Mutating a nanobody against a bacterial Tat signal sequence

The target is a bacterial Tat (twin-arginine translocation) pathway signal sequence: MERRHFIKRAGAAVALAGVGGGVLAACSPPASNQENSQTSETQETSPSMQNNEVIAHYVLFWLNDGLSEQEVNDFTGFFEELKTIPGIKSLHYGRAAATHQRDVVDNSFTYNLLVYFDSMDEINVYETHPIHLAAIEKYSKFWNKVVVHDSVLKQAVV

The starting binder is this nanobody, numbered sequentially along its chain: EVQLVESGGGLVQAGESLRLSCAASGSNLSDYAVGWYRQPPGKQREGVAAILTSGRTGYAESVKGRFAISKANAKNTVYLQMNSLRPEDTAVYYCKVFEISKDYWGQGTQVTVSS

This is the structural model for those sequences.
Amino acid sequence: MERRHFIKRAGAAVALAGVGGGVLAACSPPASNQENSQTSETQETSPSMQNNEVIAHYVLFWLNDGLSEQEVNDFTGFFEELKTIPGIKSLHYGRAAATHQRDVVDNSFTYNLLVYFDSMDEINVYETHPIHLAAIEKYSKFWNKVVVHDSVLKQAVV
Amino acid sequence: EVQLVESGGGLVQAGESLRLSCAASGSNLSDYAVGWYRQPPGKQREGVAAILTSGRTGYAESVKGRFAISKANAKNTVYLQMNSLRPEDTAVYYCKVFEISKDYWGQGTQVTVSS
Repeated sequence: MERRHFIKRAGAAVALAGVGGGVLAACSPPASNQENSQTSETQETSPSMQNNEVIAHYVLFWLNDGLSEQEVNDFTGFFEELKTIPGIKSLHYGRAAATHQRDVVDNSFTYNLLVYFDSMDEINVYETHPIHLAAIEKYSKFWNKVVVHDSVLKQAVV
Repeated sequence: EVQLVESGGGLVQAGESLRLSCAASGSNLSDYAVGWYRQPPGKQREGVAAILTSGRTGYAESVKGRFAISKANAKNTVYLQMNSLRPEDTAVYYCKVFEISKDYWGQGTQVTVSS
């Protein structure tokens, strides 16, 4: 068996309570979100959203140093798996843009992911979906850091 | 070189059960997550269940409580027990192995649920 099997088994088995090898879904993937769901799972767990609002699930990935260019490109298979999950309004992913460097610009990530959902229920289904769980187990060995920002967006009139 | 063969599909009445099997060769299924997907007529393929290397399972909301995924490592086979079948479960069912270098899919097995 290859080193990949050892790493995959160790990552998955030692991991992590569920969502992912290290990190997925969050820097602290489970606790705060799931406890909120548990304590408020009755009619109060679904906060009211306005019709013009969406949930943005924005994720930054730092892949391991030492990956080959092919392995970095192969990581996009993770996003191609995620896009098959029902309930996604839109999904985009990519690399840092070569915009002008400024002190407030942090383009150190390898890939980002931006997923839109119409409701809290849909992002909750996404996070526990079997394909999400399986994809995390497969791909989590590729990254060493993940940062997640979840927000409710309103459309600004232009 | 991994090969996957699904079996156990067929025509059944609503409310009945089927058990699908996914037998693998060329890879040890205990080393990888395995998923079941389905493609309903005229629709995109969708994931329905997965079993992780730890044995943890997950289900799509539409099948939770009715479907159960399991594996028999000694037979290198993953099963999908499908209970309380509905016409909406009609699809071609595929298994998939989440292997690092390449995803492997079976050929599919047809499940048709009549009302």

All structures and outcomes here are computed predictions, and real binding may differ.

Q: The binder's F98, in CDR3, lies against the target's E81, A134, A135 and K138. Which is predicted to bind more strongly, F98V or the starting design, our first reference?

A: The reference. The variant has no reliable modelled placement on the target. Valine is probably too short to cover the surface that the phenyl ring spans.

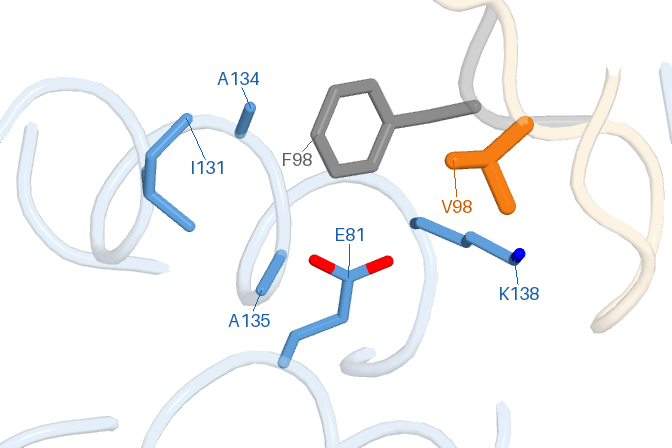
F98V laid onto the reference pose near E81, A134 and K138, with the old side chain gray, the new one orange and target residues blue. Throughout, dashed lines are the polar contacts of just the one model drawn; the description keeps to bonds found in a majority of the models.

Q: In CDR1, the binder's A33 rests on the target's A134. What happens to predicted binding with A33V?

A: It gets much weaker, and the complex becomes uncertain. Two alanines in contact suggest a close fit, with little room for valine's extra methyl groups.

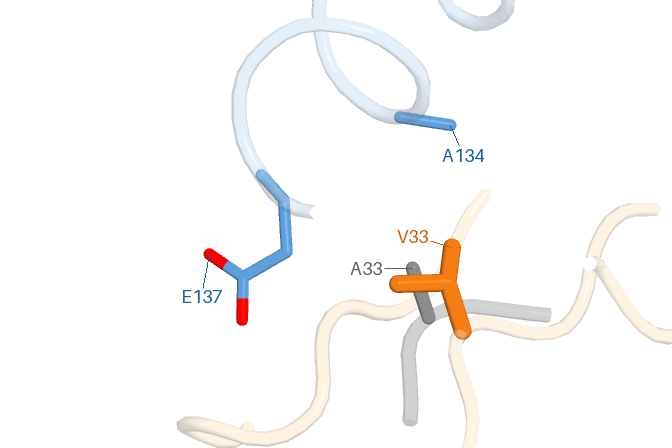
A33V with target residues A134 and E137.

Q: The binder's G58, in CDR2, only grazes the target's P130. Should G58V be expected to bind worse than the reference?

A: Yes, far worse, and no trustworthy pose emerges. A side chain here may crowd the target, or the backbone may need glycine's flexibility.

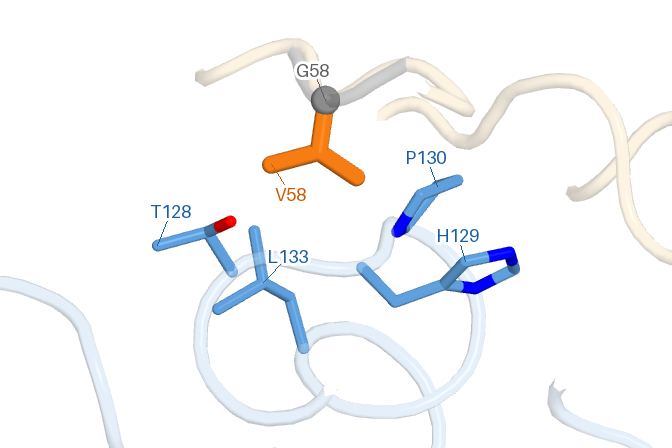
G58V laid onto the reference pose beside target residues T128, H129, P130 and L133.

Q: Would F98L, replacing the ring that meets the target's E81, A134, A135 and K138, likely compromise the binder's hold?

A: Yes, severely in the prediction, which leaves the binder's placement in doubt. Leucine is hydrophobic and larger than valine, yet fares no better, so the flat aromatic shape may be what matters.

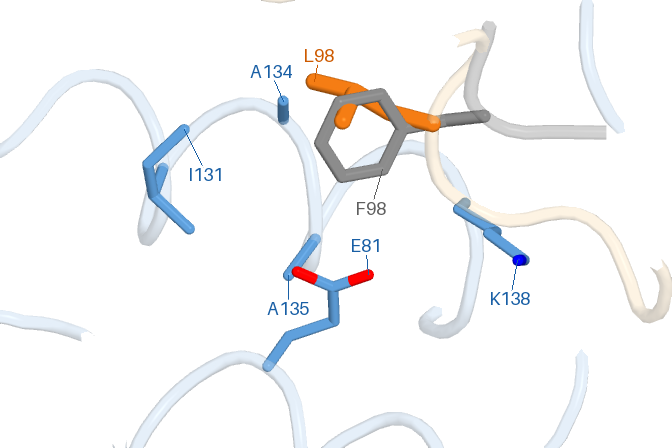
F98L laid onto the reference pose near target residues E81, A134, A135 and K138.

Q: G58N puts a polar amide where the binder's glycine brushes the target's P130. Is it predicted to improve on the reference?

A: No, it is a large step backward, again without a dependable pose. Polar and nonpolar replacements both lose, which points to space or backbone shape as the limit.

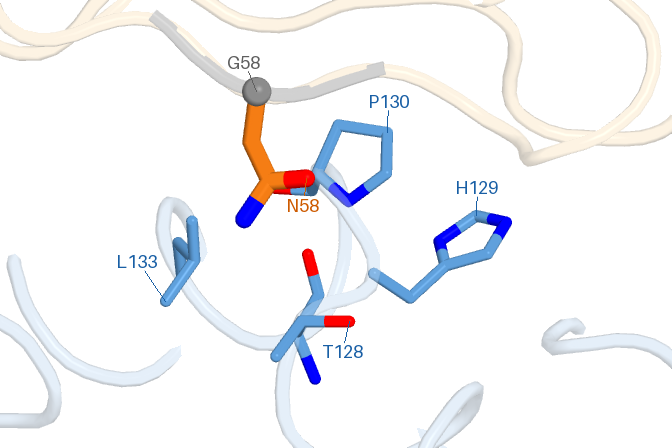
G58N laid onto the reference pose beside target residues T128, H129, P130 and L133.

Q: The binder's D103, in CDR3, forms a salt bridge with the target's K138 but also sits near its negatively charged E81. How does D103F rank against the reference in predicted binding?

A: The reference is far stronger, and the variant's pose is unresolved. Phenylalanine removes both the repulsion and the salt bridge, and puts a greasy ring among charges. The bridge is probably worth more than the repulsion costs.

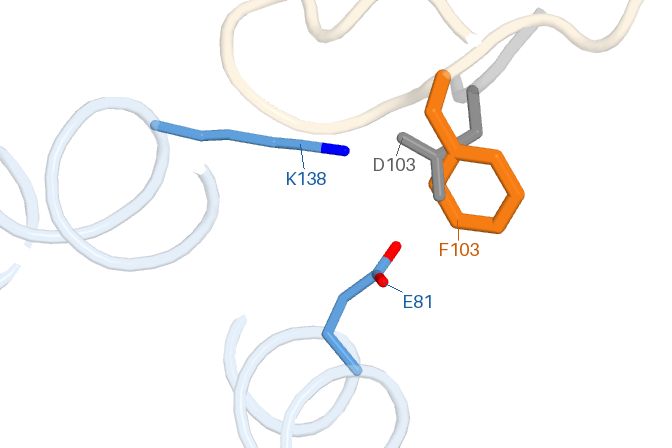
D103F laid onto the reference pose near target residues E81 and K138.

Q: The binder's Y59, in CDR2, makes only glancing contact with the target's P130. What does Y59F do to predicted binding?

A: It improves, and this variant becomes the reference. Without the hydroxyl, the residue lightly touches the target's T128 as well as P130. So small a change in contact does not explain the gain.

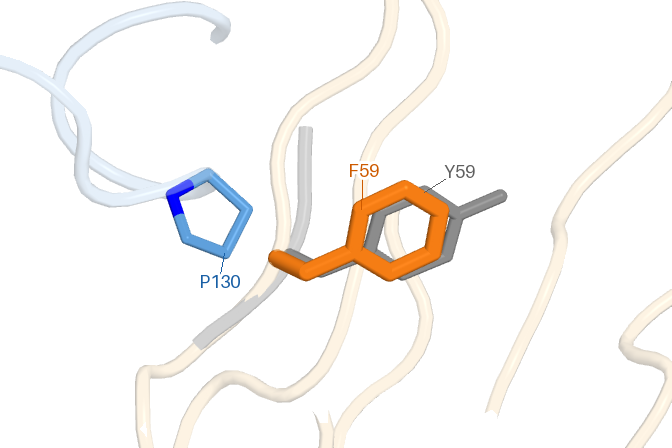
Y59F with target residue P130.

Q: Also in CDR2, the binder's L52 sits against the target's L133, A134 and E137. Should L52I bind worse than the reference in the prediction?

A: No, it should bind better, and the reference now carries Y59F + L52I. Isoleucine keeps L133 and E137 but no longer presses on A134. It is the same size as leucine and branches nearer the backbone, so it may fit this helix surface more comfortably despite touching less of it.

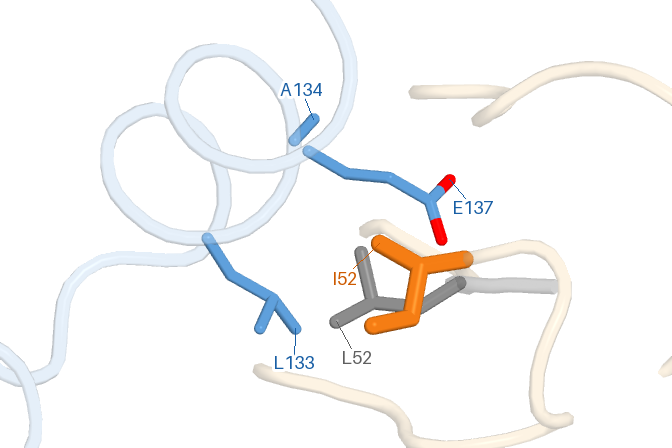
L52I with target residues L133, A134 and E137.

Q: The binder's K96, in CDR3, forms a salt bridge with the target's E81. Would K96R likely loosen the predicted hold?

A: Unlikely; it stays about the same, so the reference keeps lysine. Arginine preserves the bridge but comes close to the target's positive K138. Elsewhere, the binder's K64 gains a hydrogen bond to the target's T128, and its I100 meets K138. These gains and the repulsion may cancel.

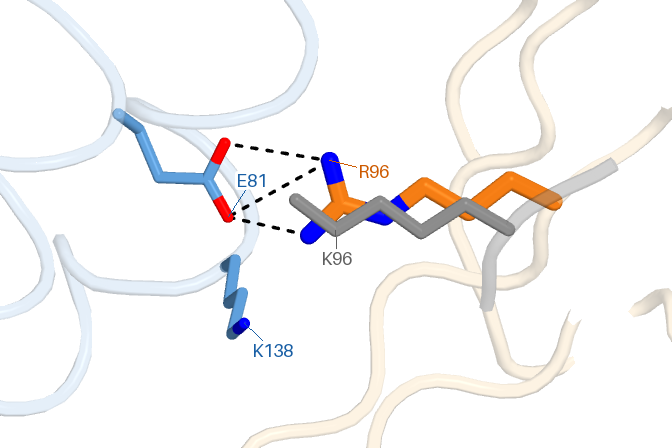
K96R with target residues E81 and K138.

Q: In the current reference, the binder's F98 leans on the target's A134 and K138. Is F98W a predicted improvement?

A: Yes, and the reference becomes Y59F + L52I + F98W. Tryptophan keeps both contacts and adds a hydrogen bond to the target's E81. Its indole probably suits this spot by offering both a broad flat face and an NH donor, which phenylalanine lacks.

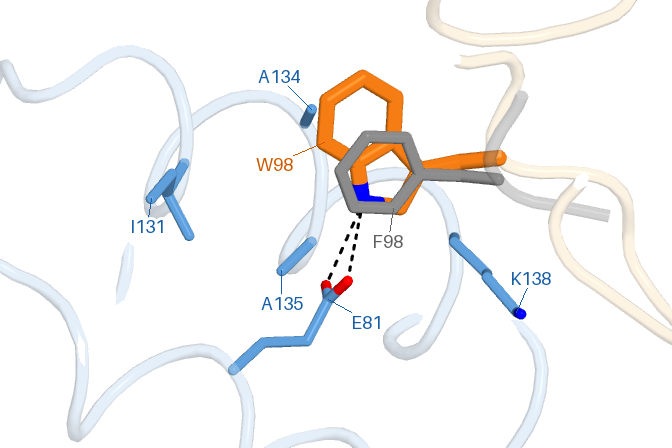
F98W near target residues E81, A134, A135 and K138.

Q: W98P replaces the binder's indole, which bonds to the target's E81 and covers A134 and K138. Is the variant or the reference predicted to bind more strongly?

A: The reference, by a wide margin. Proline loses the hydrogen bond and hardly reaches A134 or K138. The binder's A33 also loses its contact with the target's A134 and a backbone hydrogen bond to E137, while the framework's Y37 leaves the target's I131. Lost bulk and a constrained backbone may together unsettle the interface.

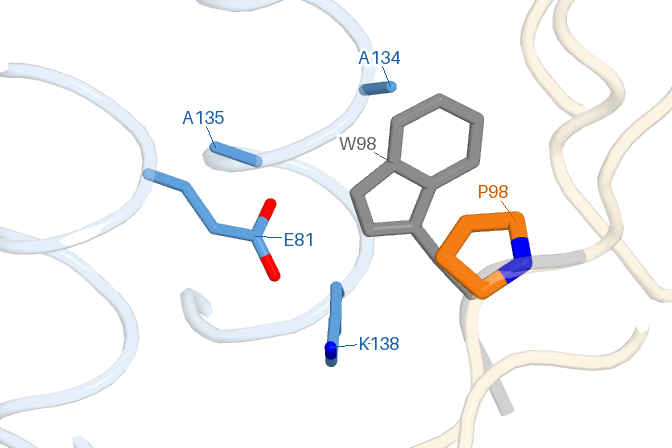
W98P with target residues E81, A134, A135 and K138.

Q: The binder's G58 now skims the target's T128, P130 and L133. What happens to predicted binding if we go with G58L?

A: It weakens sharply, and the binder has no convincing placement. Proline and leucine on the target might seem to invite a hydrophobic partner, but there is probably no room for one.

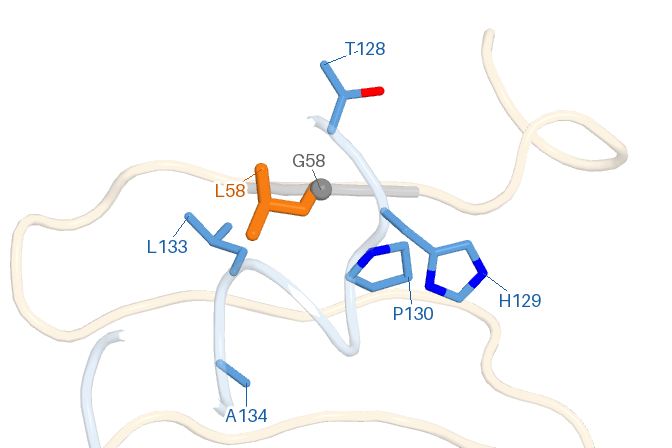
G58L laid onto the reference pose near target residues T128, P130, L133 and A134.

Q: G58D puts a negative charge where the binder's glycine lightly touches the target's T128, P130 and L133. Is it expected to bind worse than the reference?

A: Yes, much worse, even though aspartate makes fuller contact with all three. That contact may amount to crowding, with the added cost of a charge against nonpolar side chains. Closer contact need not mean a better fit.

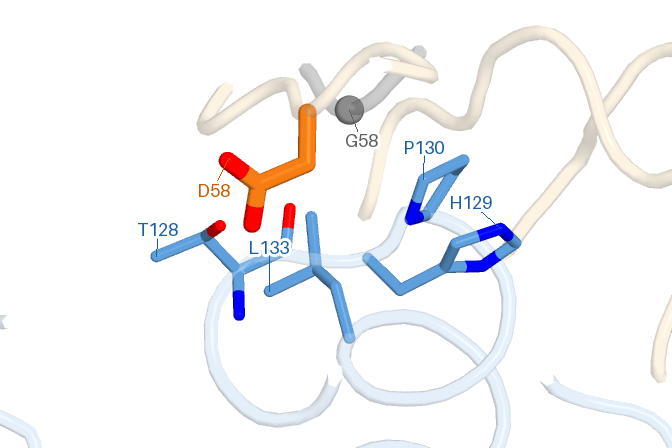
G58D with target residues T128, H129, P130 and L133.

Q: The binder's F59 just reaches the target's T128 and P130. Would restoring tyrosine with F59Y compromise the predicted hold?

A: Probably not; it is roughly unchanged, and the reference keeps phenylalanine. Tyrosine makes the same faint contacts. With I52 and W98 present, the hydroxyl seems to matter little, so the earlier gain from Y59F may depend on context.

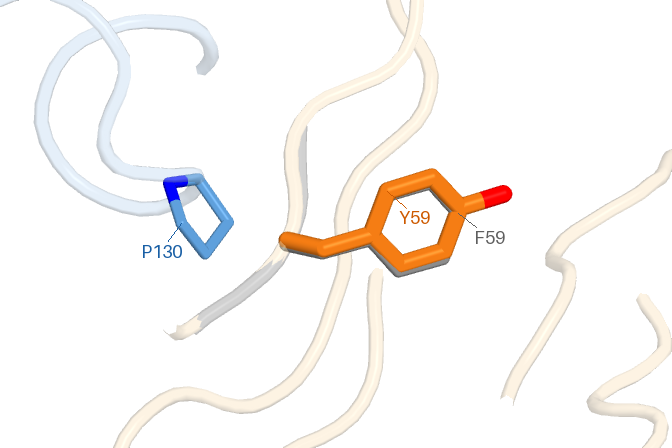
F59Y near target residue P130, with the old binder laid onto the new pose.

Q: W98N swaps the binder's indole, bonded to the target's E81 and resting on A134 and K138, for a small amide. Is this predicted to improve on the reference?

A: No, it is a major setback. Asparagine keeps only the K138 contact. The binder also loses the salt bridge from K96 to the target's E81 and the backbone hydrogen bond from E99 to K138. A donor alone is apparently not enough, and the large ring may also support neighbouring contacts.

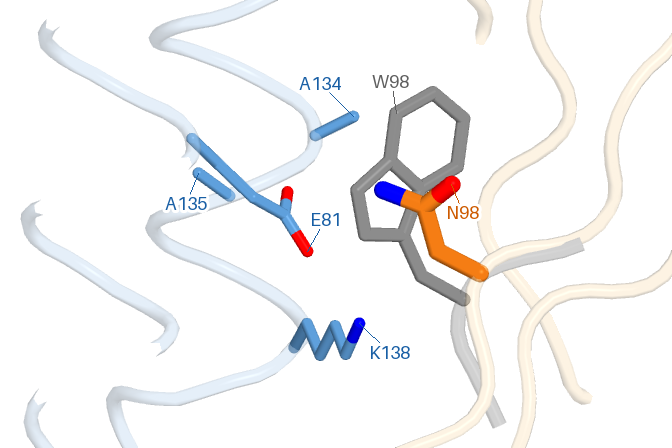
W98N with target residues E81, A134, A135 and K138.

The best design carries Y59F + L52I + F98W. It has a confidently modelled interface and is predicted to bind far better than the start.

Its sequence is: EVQLVESGGGLVQAGESLRLSCAASGSNLSDYAVGWYRQPPGKQREGVAAIITSGRTGFAESVKGRFAISKANAKNTVYLQMNSLRPEDTAVYYCKVWEISKDYWGQGTQVTVSS

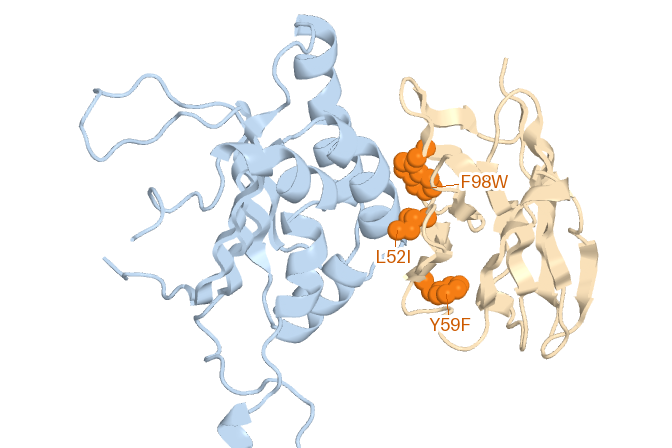
The whole final complex, with the target pale blue, the binder pale orange and side chains that differ from the start as orange spheres.

The predictions favor a binder that fits closely along the target's helix from P130 to F142 and also engages E81. Binder position 98 wants a large aromatic, best of all tryptophan, which covers the target's A134 and K138 and bonds to E81. Position 52 prefers isoleucine to leucine against the target's L133 and E137. Lysine or arginine at 96 pairs with the target's E81, and aspartate at 103 with K138. Either phenylalanine or tyrosine serves at 59 in the final design.

Other modelled contacts are never tested by mutation. The binder's T53 and E99 hydrogen-bond to the target's E137 and K138, respectively, while Y37 meets I131, A50 meets P130, E61 meets V125, and I100 covers K141 and F142.

The predictions favor keeping the binder's A33 and G58 small. They argue against added bulk at either site, smaller nonaromatic residues at 98, and trading the charge at 103 for a hydrophobic ring.